Student: The target is an archaeal DUF424 domain-containing protein: MFYLKRHASGDKIIVAACDSDILGKVFEENDKVLDVDSDFFGGEKLPAKKIVEIADSIKTAQTSNIIGNRITTGLVKAGALKAGSVKEIQGIKYAMVFRV

The starting design is an antibody Fv, numbered sequentially along each chain: VH: EVQLVESGGGLVQPGGSLRLSCAASGFRLRVLKLHWVRQAPGKGLEWVAKIRARYLAQYYADSVKGRFTISADTSKNTAYLQMNSLRAEDTAVYYCSRNMSPTKGRWYEYWGQGTLVTVSS VL: DIQMTQSPSSLSASVGDRVTITCRASQDIDGDHAWYQQKPGKAPKLLIYSDDNLMSGVPSRFSGSRSGTDFTLTISSLQPEDFATYYCQQHGGDYHMTFGQGTKVEIK

Predicted starting complex, target first:
Amino acid sequence: MFYLKRHASGDKIIVAACDSDILGKVFEENDKVLDVDSDFFGGEKLPAKKIVEIADSIKTAQTSNIIGNRITTGLVKAGALKAGSVKEIQGIKYAMVFRV
Amino acid sequence: EVQLVESGGGLVQPGGSLRLSCAASGFRLRVLKLHWVRQAPGKGLEWVAKIRARYLAQYYADSVKGRFTISADTSKNTAYLQMNSLRAEDTAVYYCSRNMSPTKGRWYEYWGQGTLVTVSS
Amino acid sequence: DIQMTQSPSSLSASVGDRVTITCRASQDIDGDHAWYQQKPGKAPKLLIYSDDNLMSGVPSRFSGSRSGTDFTLTISSLQPEDFATYYCQQHGGDYHMTFGQGTKVEIK
């Protein structure tokens, strides 16, 4: 299960997506922090089979914030994330996607 | 101890610009949401802008969209409000405020003491 | 957009009175609300969050309640330090945050 939320920020669309089981958690390592803020990430709940819908949202957004081991792995396989863009804090994979 | 200190207020002519700063201590700005809230003399509270620095997300009240820009320098633990094309109705005390907790709160637990912006010819 | 209508806009009361302030949201988005107290020349102070949770150090004479889109702040026995302006707040979704227009509580 994944969460997907779209935000209007000025003229930009920002996507937040995460594994459902990490919503509301904070992961910290040195000076790096991942805050899986429920207000920002807590949107539509989607089954893993609908990962293409998340991939499509990423393609149309100006910025996407993706947190979670399962969602990042699935999006790499779906071609929406580059494997080299995936980072990790405390065993939790995450990525940011920017569109020009 | 959590502290928020606003600065950069002053007198400016209509059409002018100012940049406000909110220096944060006792917490990391990257982790939390930071808000600007203003209060015109003798009036109520008006939310102005919000930033989630970690996720590069900025949000604005309709009354300031296109004129104001909220930003953050997480290395300095400081948020900014760039105010352009200022109008008389932007005259207010500007507060920066932080929500309750890193993971749960949307409510403004911590407030600075405010900085006055006066837009007058 | 969510509009918050706060009533009354002002009231006069005596020490020991029960005071009730109501805030009505134009629609129910999150089901959460907060109340703030502000004294002249000071920043607002959060009193109650998430409907009925008192902030640390807030006296038990303050209480919050909710019925649908109506949110109520009650002061059971008004004290001299409670004369202030009170604001309600509810989120208008993730992007817009709205305050009521305020209720000034004055000494009679």

How does it sit on the target?

Tutor: The model cannot place it reliably, so its residues have no known partners. Every structure and every change in binding we discuss is a prediction, not a measurement.

Student: The first step pairs heavy V31→I in CDR-H1 with heavy Y55→W in CDR-H2. What happens?

Tutor: By the model, the design is less likely to bind. Both side chains grow, but the placement stays uncertain, and we keep the start as the current lead.

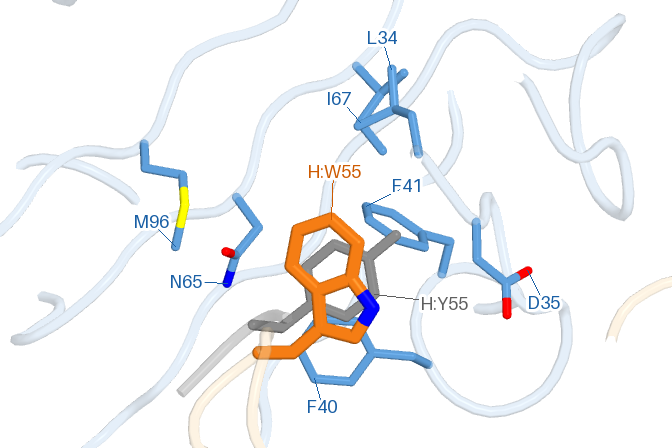
Heavy Y55→W with target D35, F40, F41 and N65; in close-ups the old side chain is gray, the new one orange and the target's residues blue. Throughout, dashed lines are the polar contacts of just the one model drawn; the discussion ignores those that don't recur across predictions.

Student: What about heavy K104→S in CDR-H3?

Tutor: Binding is predicted to be less likely. A positive charge is gone, but without a settled pose no contact explains the drop.

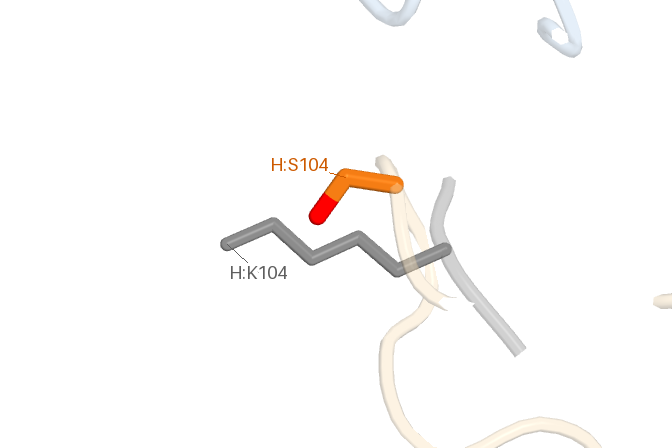
Heavy K104→S, with no target residue close enough to draw.

Student: And heavy A57→T in CDR-H2?

Tutor: The model rates it less likely to bind. Threonine adds a branch and a hydroxyl, and the antibody still finds no definite position.

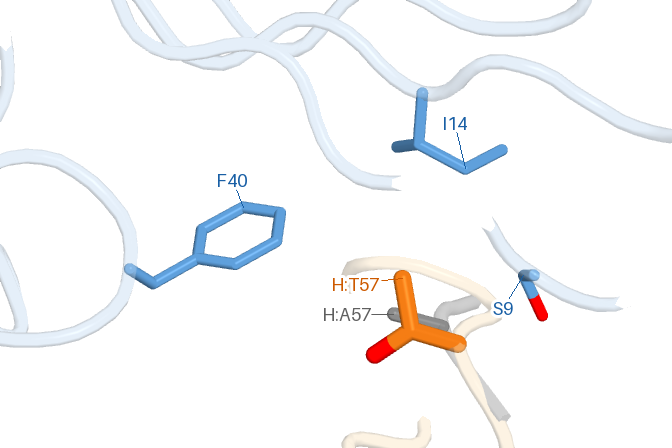
Heavy A57→T with target S9, I14 and F40.

Student: Suppose heavy R30→H, Y55→M, L56→F and T103→S come together, across the heavy CDRs?

Tutor: That lowers the predicted chance of binding. The pose is unresolved, and no single mutation can be blamed.

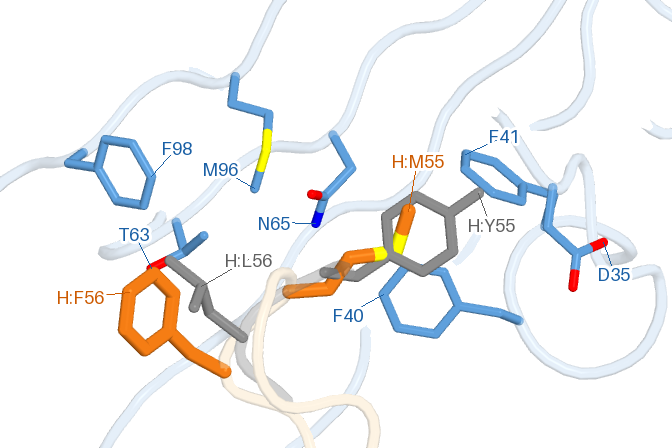
Heavy Y55→M and L56→F with target F40, F41, M96 and F98.

Student: How does heavy Y55→K fare alone?

Tutor: It is less likely to bind, by the model. Trading the aromatic ring for a flexible, charged chain leaves the placement unclear.

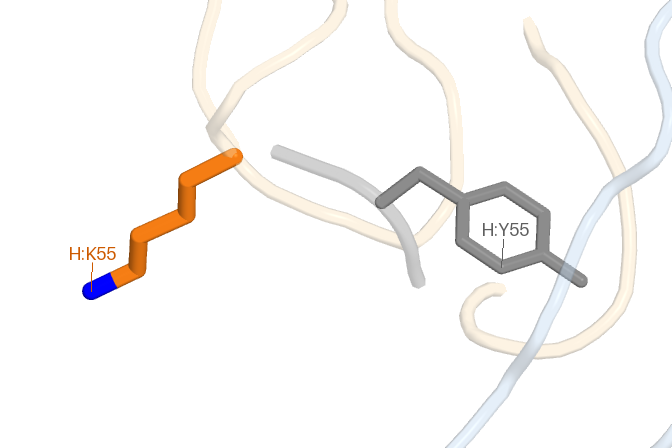
Heavy Y55→K, with the old binder laid onto the new pose and no target residue close enough to draw.

Student: Next come heavy R28→I in CDR-H1, heavy R52→P in CDR-H2 and light Y95→R in CDR-L3.

Tutor: The model finds binding less likely. With no trustworthy interface, I cannot separate their effects.

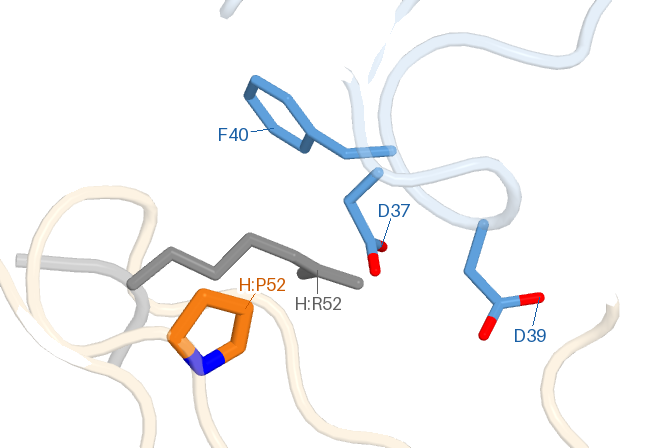
Heavy R52→P with target D37, D39 and F40.

Student: What of heavy R52→Q and R54→I, with light D94→G and Y95→T?

Tutor: The predicted likelihood of binding is about unchanged, though contacts do emerge. Heavy Q52 grazes target D35 and D37, and heavy I54 rests against target M96. Light G94 brushes target D39, to which light T95 hydrogen-bonds through its backbone. The start remains the current lead.

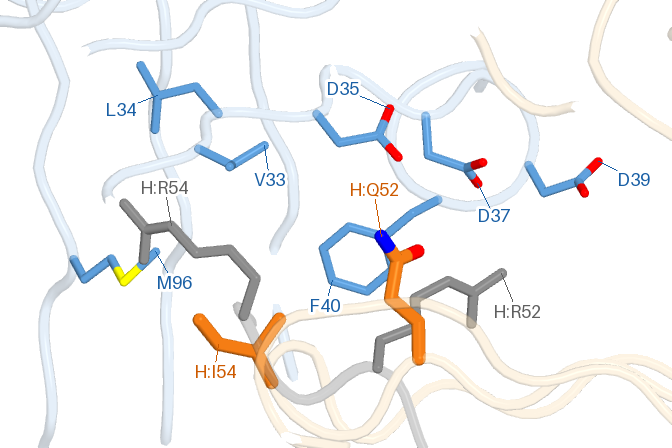
Heavy R52→Q and R54→I with target D35, D37 and M96.

Student: And light D94→F by itself?

Tutor: Binding becomes less likely in the model. Swapping the acid for a large ring yields no dependable pose to interpret.

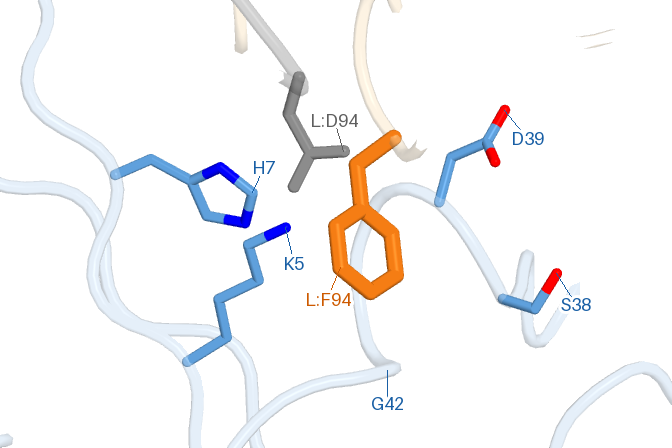
Light D94→F with target H7, S38 and D39.

Student: What does heavy V31→W do?

Tutor: The design is far more likely to bind, by the model, and becomes the current lead. It now has a defined pose, with the tryptophan against target K32, V33 and I89. The broad ring probably anchors the loop by covering nonpolar surface. Isoleucine here brought no such gain, although it came with another mutation.

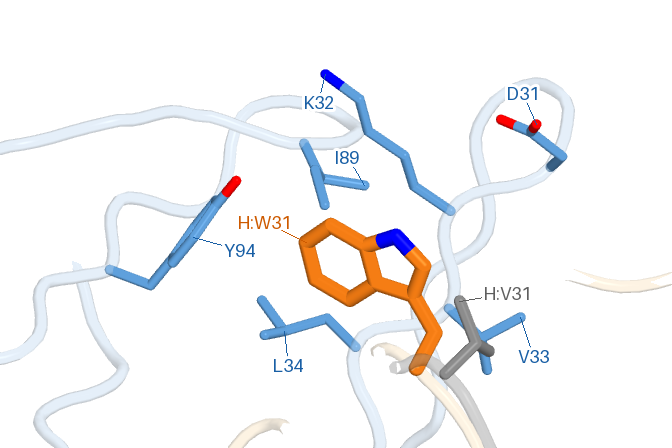
Heavy V31→W with target K32, V33 and I89, the old binder laid onto the new pose.

Student: Now take heavy L32→H, R52→M and S101→V, plus light G92→Y. What do the old residues touch?

Tutor: Heavy L32 lies against target V33, and heavy R52 forms a salt bridge with target D37 while touching F40. The other two have no regular partner. The new design is predicted to be more likely to bind, so all these mutations carry forward.

Heavy H32 keeps target V33, heavy M52 leans on D37, and heavy V101 and light Y92 only skim V26 and L23, respectively. The pose shifts, costing contacts with target D31, I89 and Y94, but heavy K33 now pairs with target D35, and heavy K50 with D37 and D39. Those salt bridges may outweigh the losses, though no mutation can be singled out.

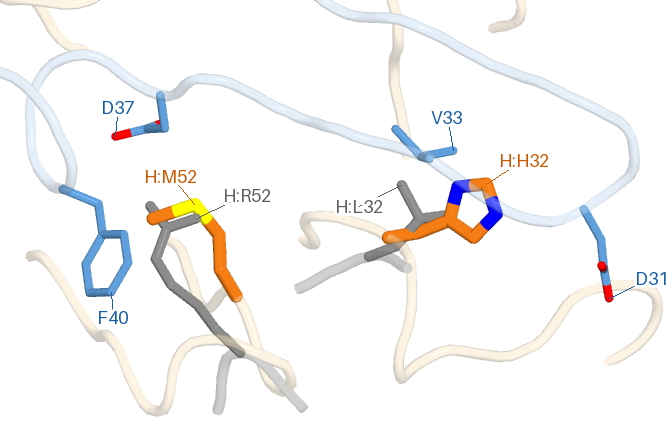
Heavy R52→M and L32→H with target V33, D37 and F40.

Student: What about heavy Y59→R in CDR-H2 with heavy M100→L in CDR-H3?

Tutor: Heavy Y59 touches target D39 and hydrogen-bonds to the backbone of D39 and F40, while heavy M100 covers target V26, E28 and V33. The model sees binding as about equally likely, so the current lead stays. The arginine gains a salt bridge to target D39 as heavy K50 loses its own, and it sits near the like-charged target K5. The leucine no longer reaches V26. Gains and losses seem to cancel.

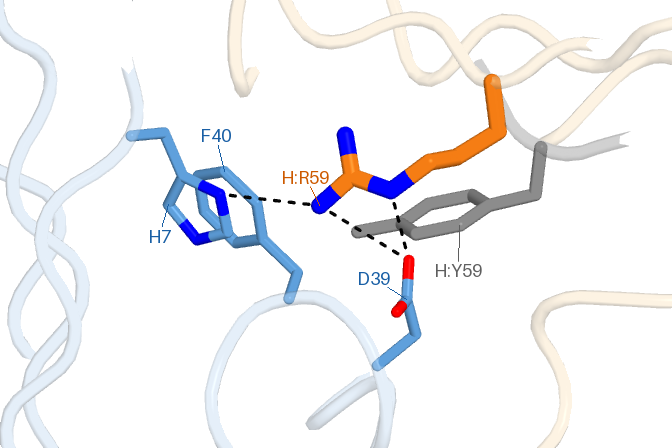
Heavy Y59→R with target H7, D39 and F40.

Student: And heavy R54→I with light D94→T?

Tutor: Heavy R54 lies on target M96, and light D94 just brushes target S38 and D39. This pair makes binding more likely, by the model, and joins the current lead. Isoleucine keeps the M96 contact, a natural match for a nonpolar side chain. Threonine nestles against target G24, D37 and S38 and hydrogen-bonds to the S38 backbone. Removing a negative charge beside an acidic patch plausibly helps, but the two effects are not separated.

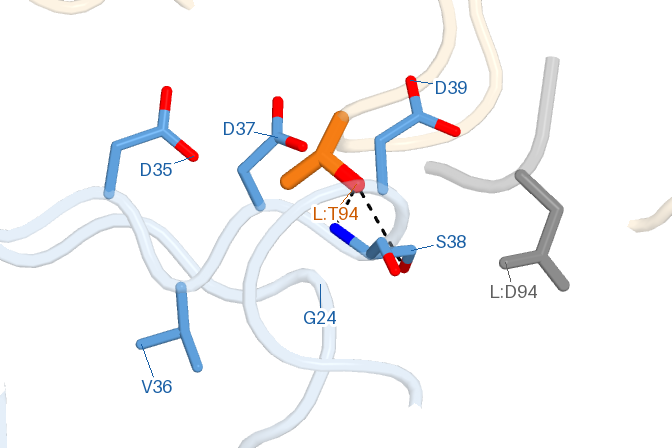
Light D94→T with target G24, D37, S38 and D39, the old binder laid onto the new pose.

Student: What happens with heavy K33→G in CDR-H1?

Tutor: That lysine forms salt bridges with target D35 and D37. Without it, the design is predicted to be less likely to bind. Glycine makes no lasting contact, and heavy M100 comes away from target V26, E28 and V33, though heavy P102 picks up V26. The lysine probably both matches the acidic patch and steadies the neighboring interface.

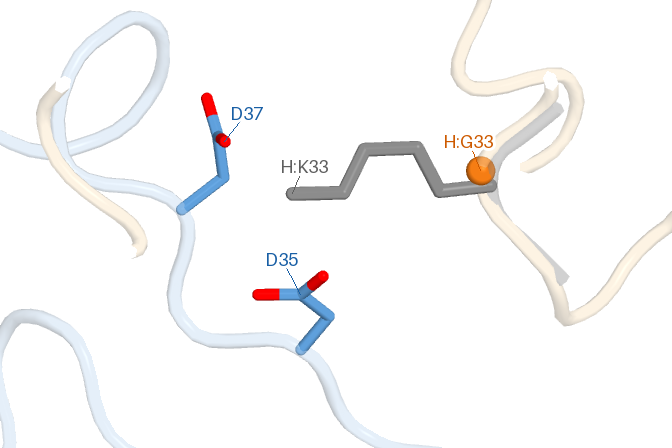
Heavy K33→G with target D35 and D37.

Student: Consider heavy R28→Y and Y55→T with light T94→Y.

Tutor: Heavy R28 pairs with target D31, close to the like-charged K32. Heavy Y55 hydrogen-bonds to the target D35 backbone and lies against D35, F40, F41 and N65. Light T94 holds the contacts just described. By the model, binding becomes far less likely, and the defined pose disappears. Losing the well-surrounded tyrosine is a plausible cause, but so are the lost salt bridge and the extra bulk at light 94.

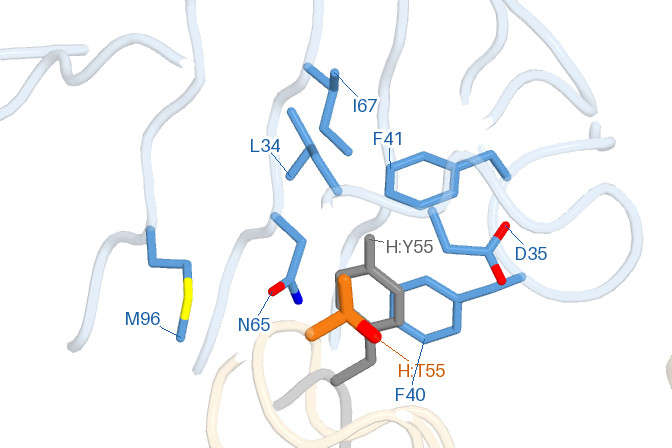
Heavy Y55→T with target D35, F40, F41 and N65.

Student: How about heavy T103→V with light T94→G and Y95→T?

Tutor: Heavy T103 touches target F27 and hydrogen-bonds to the V26 backbone through both its backbone and its side chain. Light T94 sits against target G24, D37 and S38, while light Y95 only grazes S38 and D39. The model judges the result more likely to bind, making it the current lead.

The valine keeps the backbone bond and lies against target K25 and F27, and heavy P102 gains V26. Light G94 makes only faint contact, but light T95 settles against target S38 and D39. Smaller CDR-L3 residues may let that loop fit the target's helix, and valine may suit the strand's nonpolar surface; neither idea is tested alone.

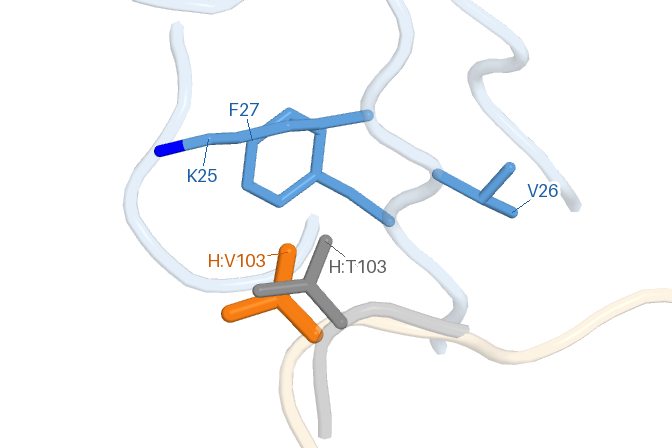
Heavy T103→V with target K25, V26 and F27.

Student: What does heavy A57→P do?

Tutor: The alanine rests on target F40. With proline, the design is far less likely to bind, by the model. It reaches target H7 and I14 as well as F40, yet heavy W31 loses target V33. Extra contacts need not help: proline may distort or crowd CDR-H2. Threonine also fared worse here, which suggests a preference for a small side chain.

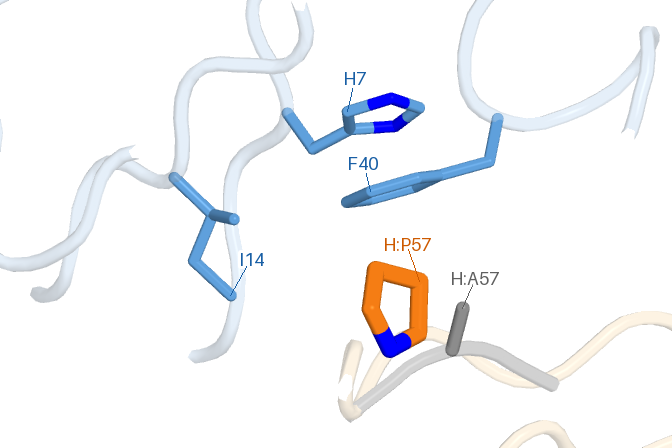
Heavy A57→P with target H7, I14 and F40.

Student: And heavy P102→A in CDR-H3?

Tutor: The proline lies against target V26. The predicted chance of binding hardly moves, and the current lead stands. Alanine only skims V26, so that contact seems to contribute little.

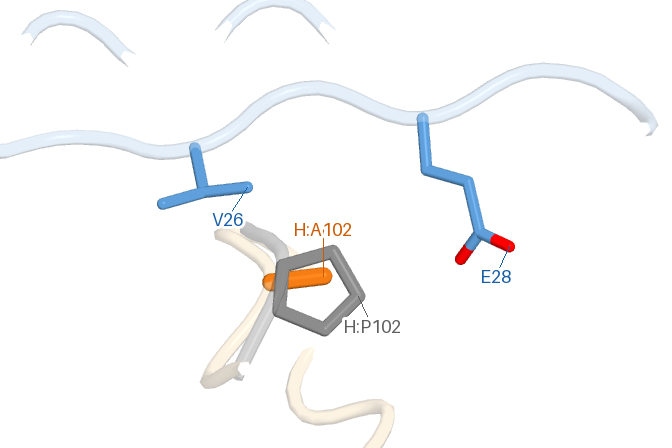
Heavy P102→A with target V26 and E28.

Student: Which design comes out best overall?

Tutor: The one carrying heavy V31→W, L32→H, R52→M, R54→I, S101→V and T103→V, with light G92→Y, D94→G and Y95→T. The model places it confidently and finds it far more likely to bind than the start. Its sequence is: VH: EVQLVESGGGLVQPGGSLRLSCAASGFRLRWHKLHWVRQAPGKGLEWVAKIMAIYLAQYYADSVKGRFTISADTSKNTAYLQMNSLRAEDTAVYYCSRNMVPVKGRWYEYWGQGTLVTVSS VL: DIQMTQSPSSLSASVGDRVTITCRASQDIDGDHAWYQQKPGKAPKLLIYSDDNLMSGVPSRFSGSRSGTDFTLTISSLQPEDFATYYCQQHYGGTHMTFGQGTKVEIK

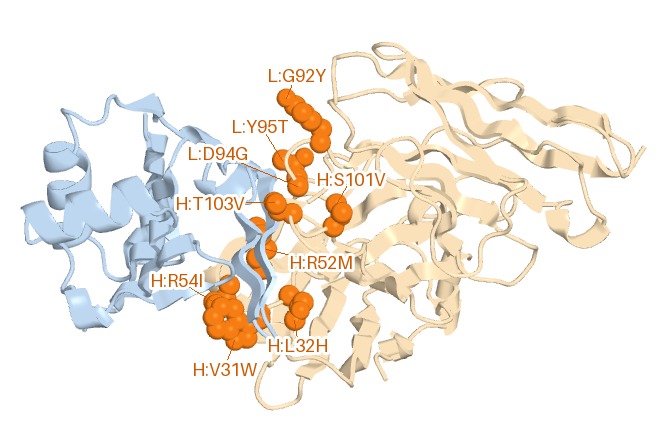
The whole final complex, target pale blue and binder pale orange, with side chains that differ from the start as orange spheres.

Student: So what does this target want from a binder?

Tutor: The predictions favor a large aromatic at heavy 31 against target K32 and V33, and positive charges facing the acidic residues: heavy K33 and K50 for D35, D37 and D39, and heavy R28 for D31. Of these, only heavy 31 and 33 are tested singly.

They also favor keeping heavy Y55 against target F40, F41 and N65, with a small alanine at heavy 57. Nonpolar side chains suit heavy 54 at target M96, and heavy 100 and 103 along the strand from K25 to E28. Small, uncharged residues at light 94 and 95 accompany a CDR-L3 that fits against target S38 and D39, with light G93 bonding backbone to backbone with S38.

The predictions argue against stripping the lysine from heavy 33, putting proline at heavy 57, replacing heavy Y55 or placing a bulky ring at light 94.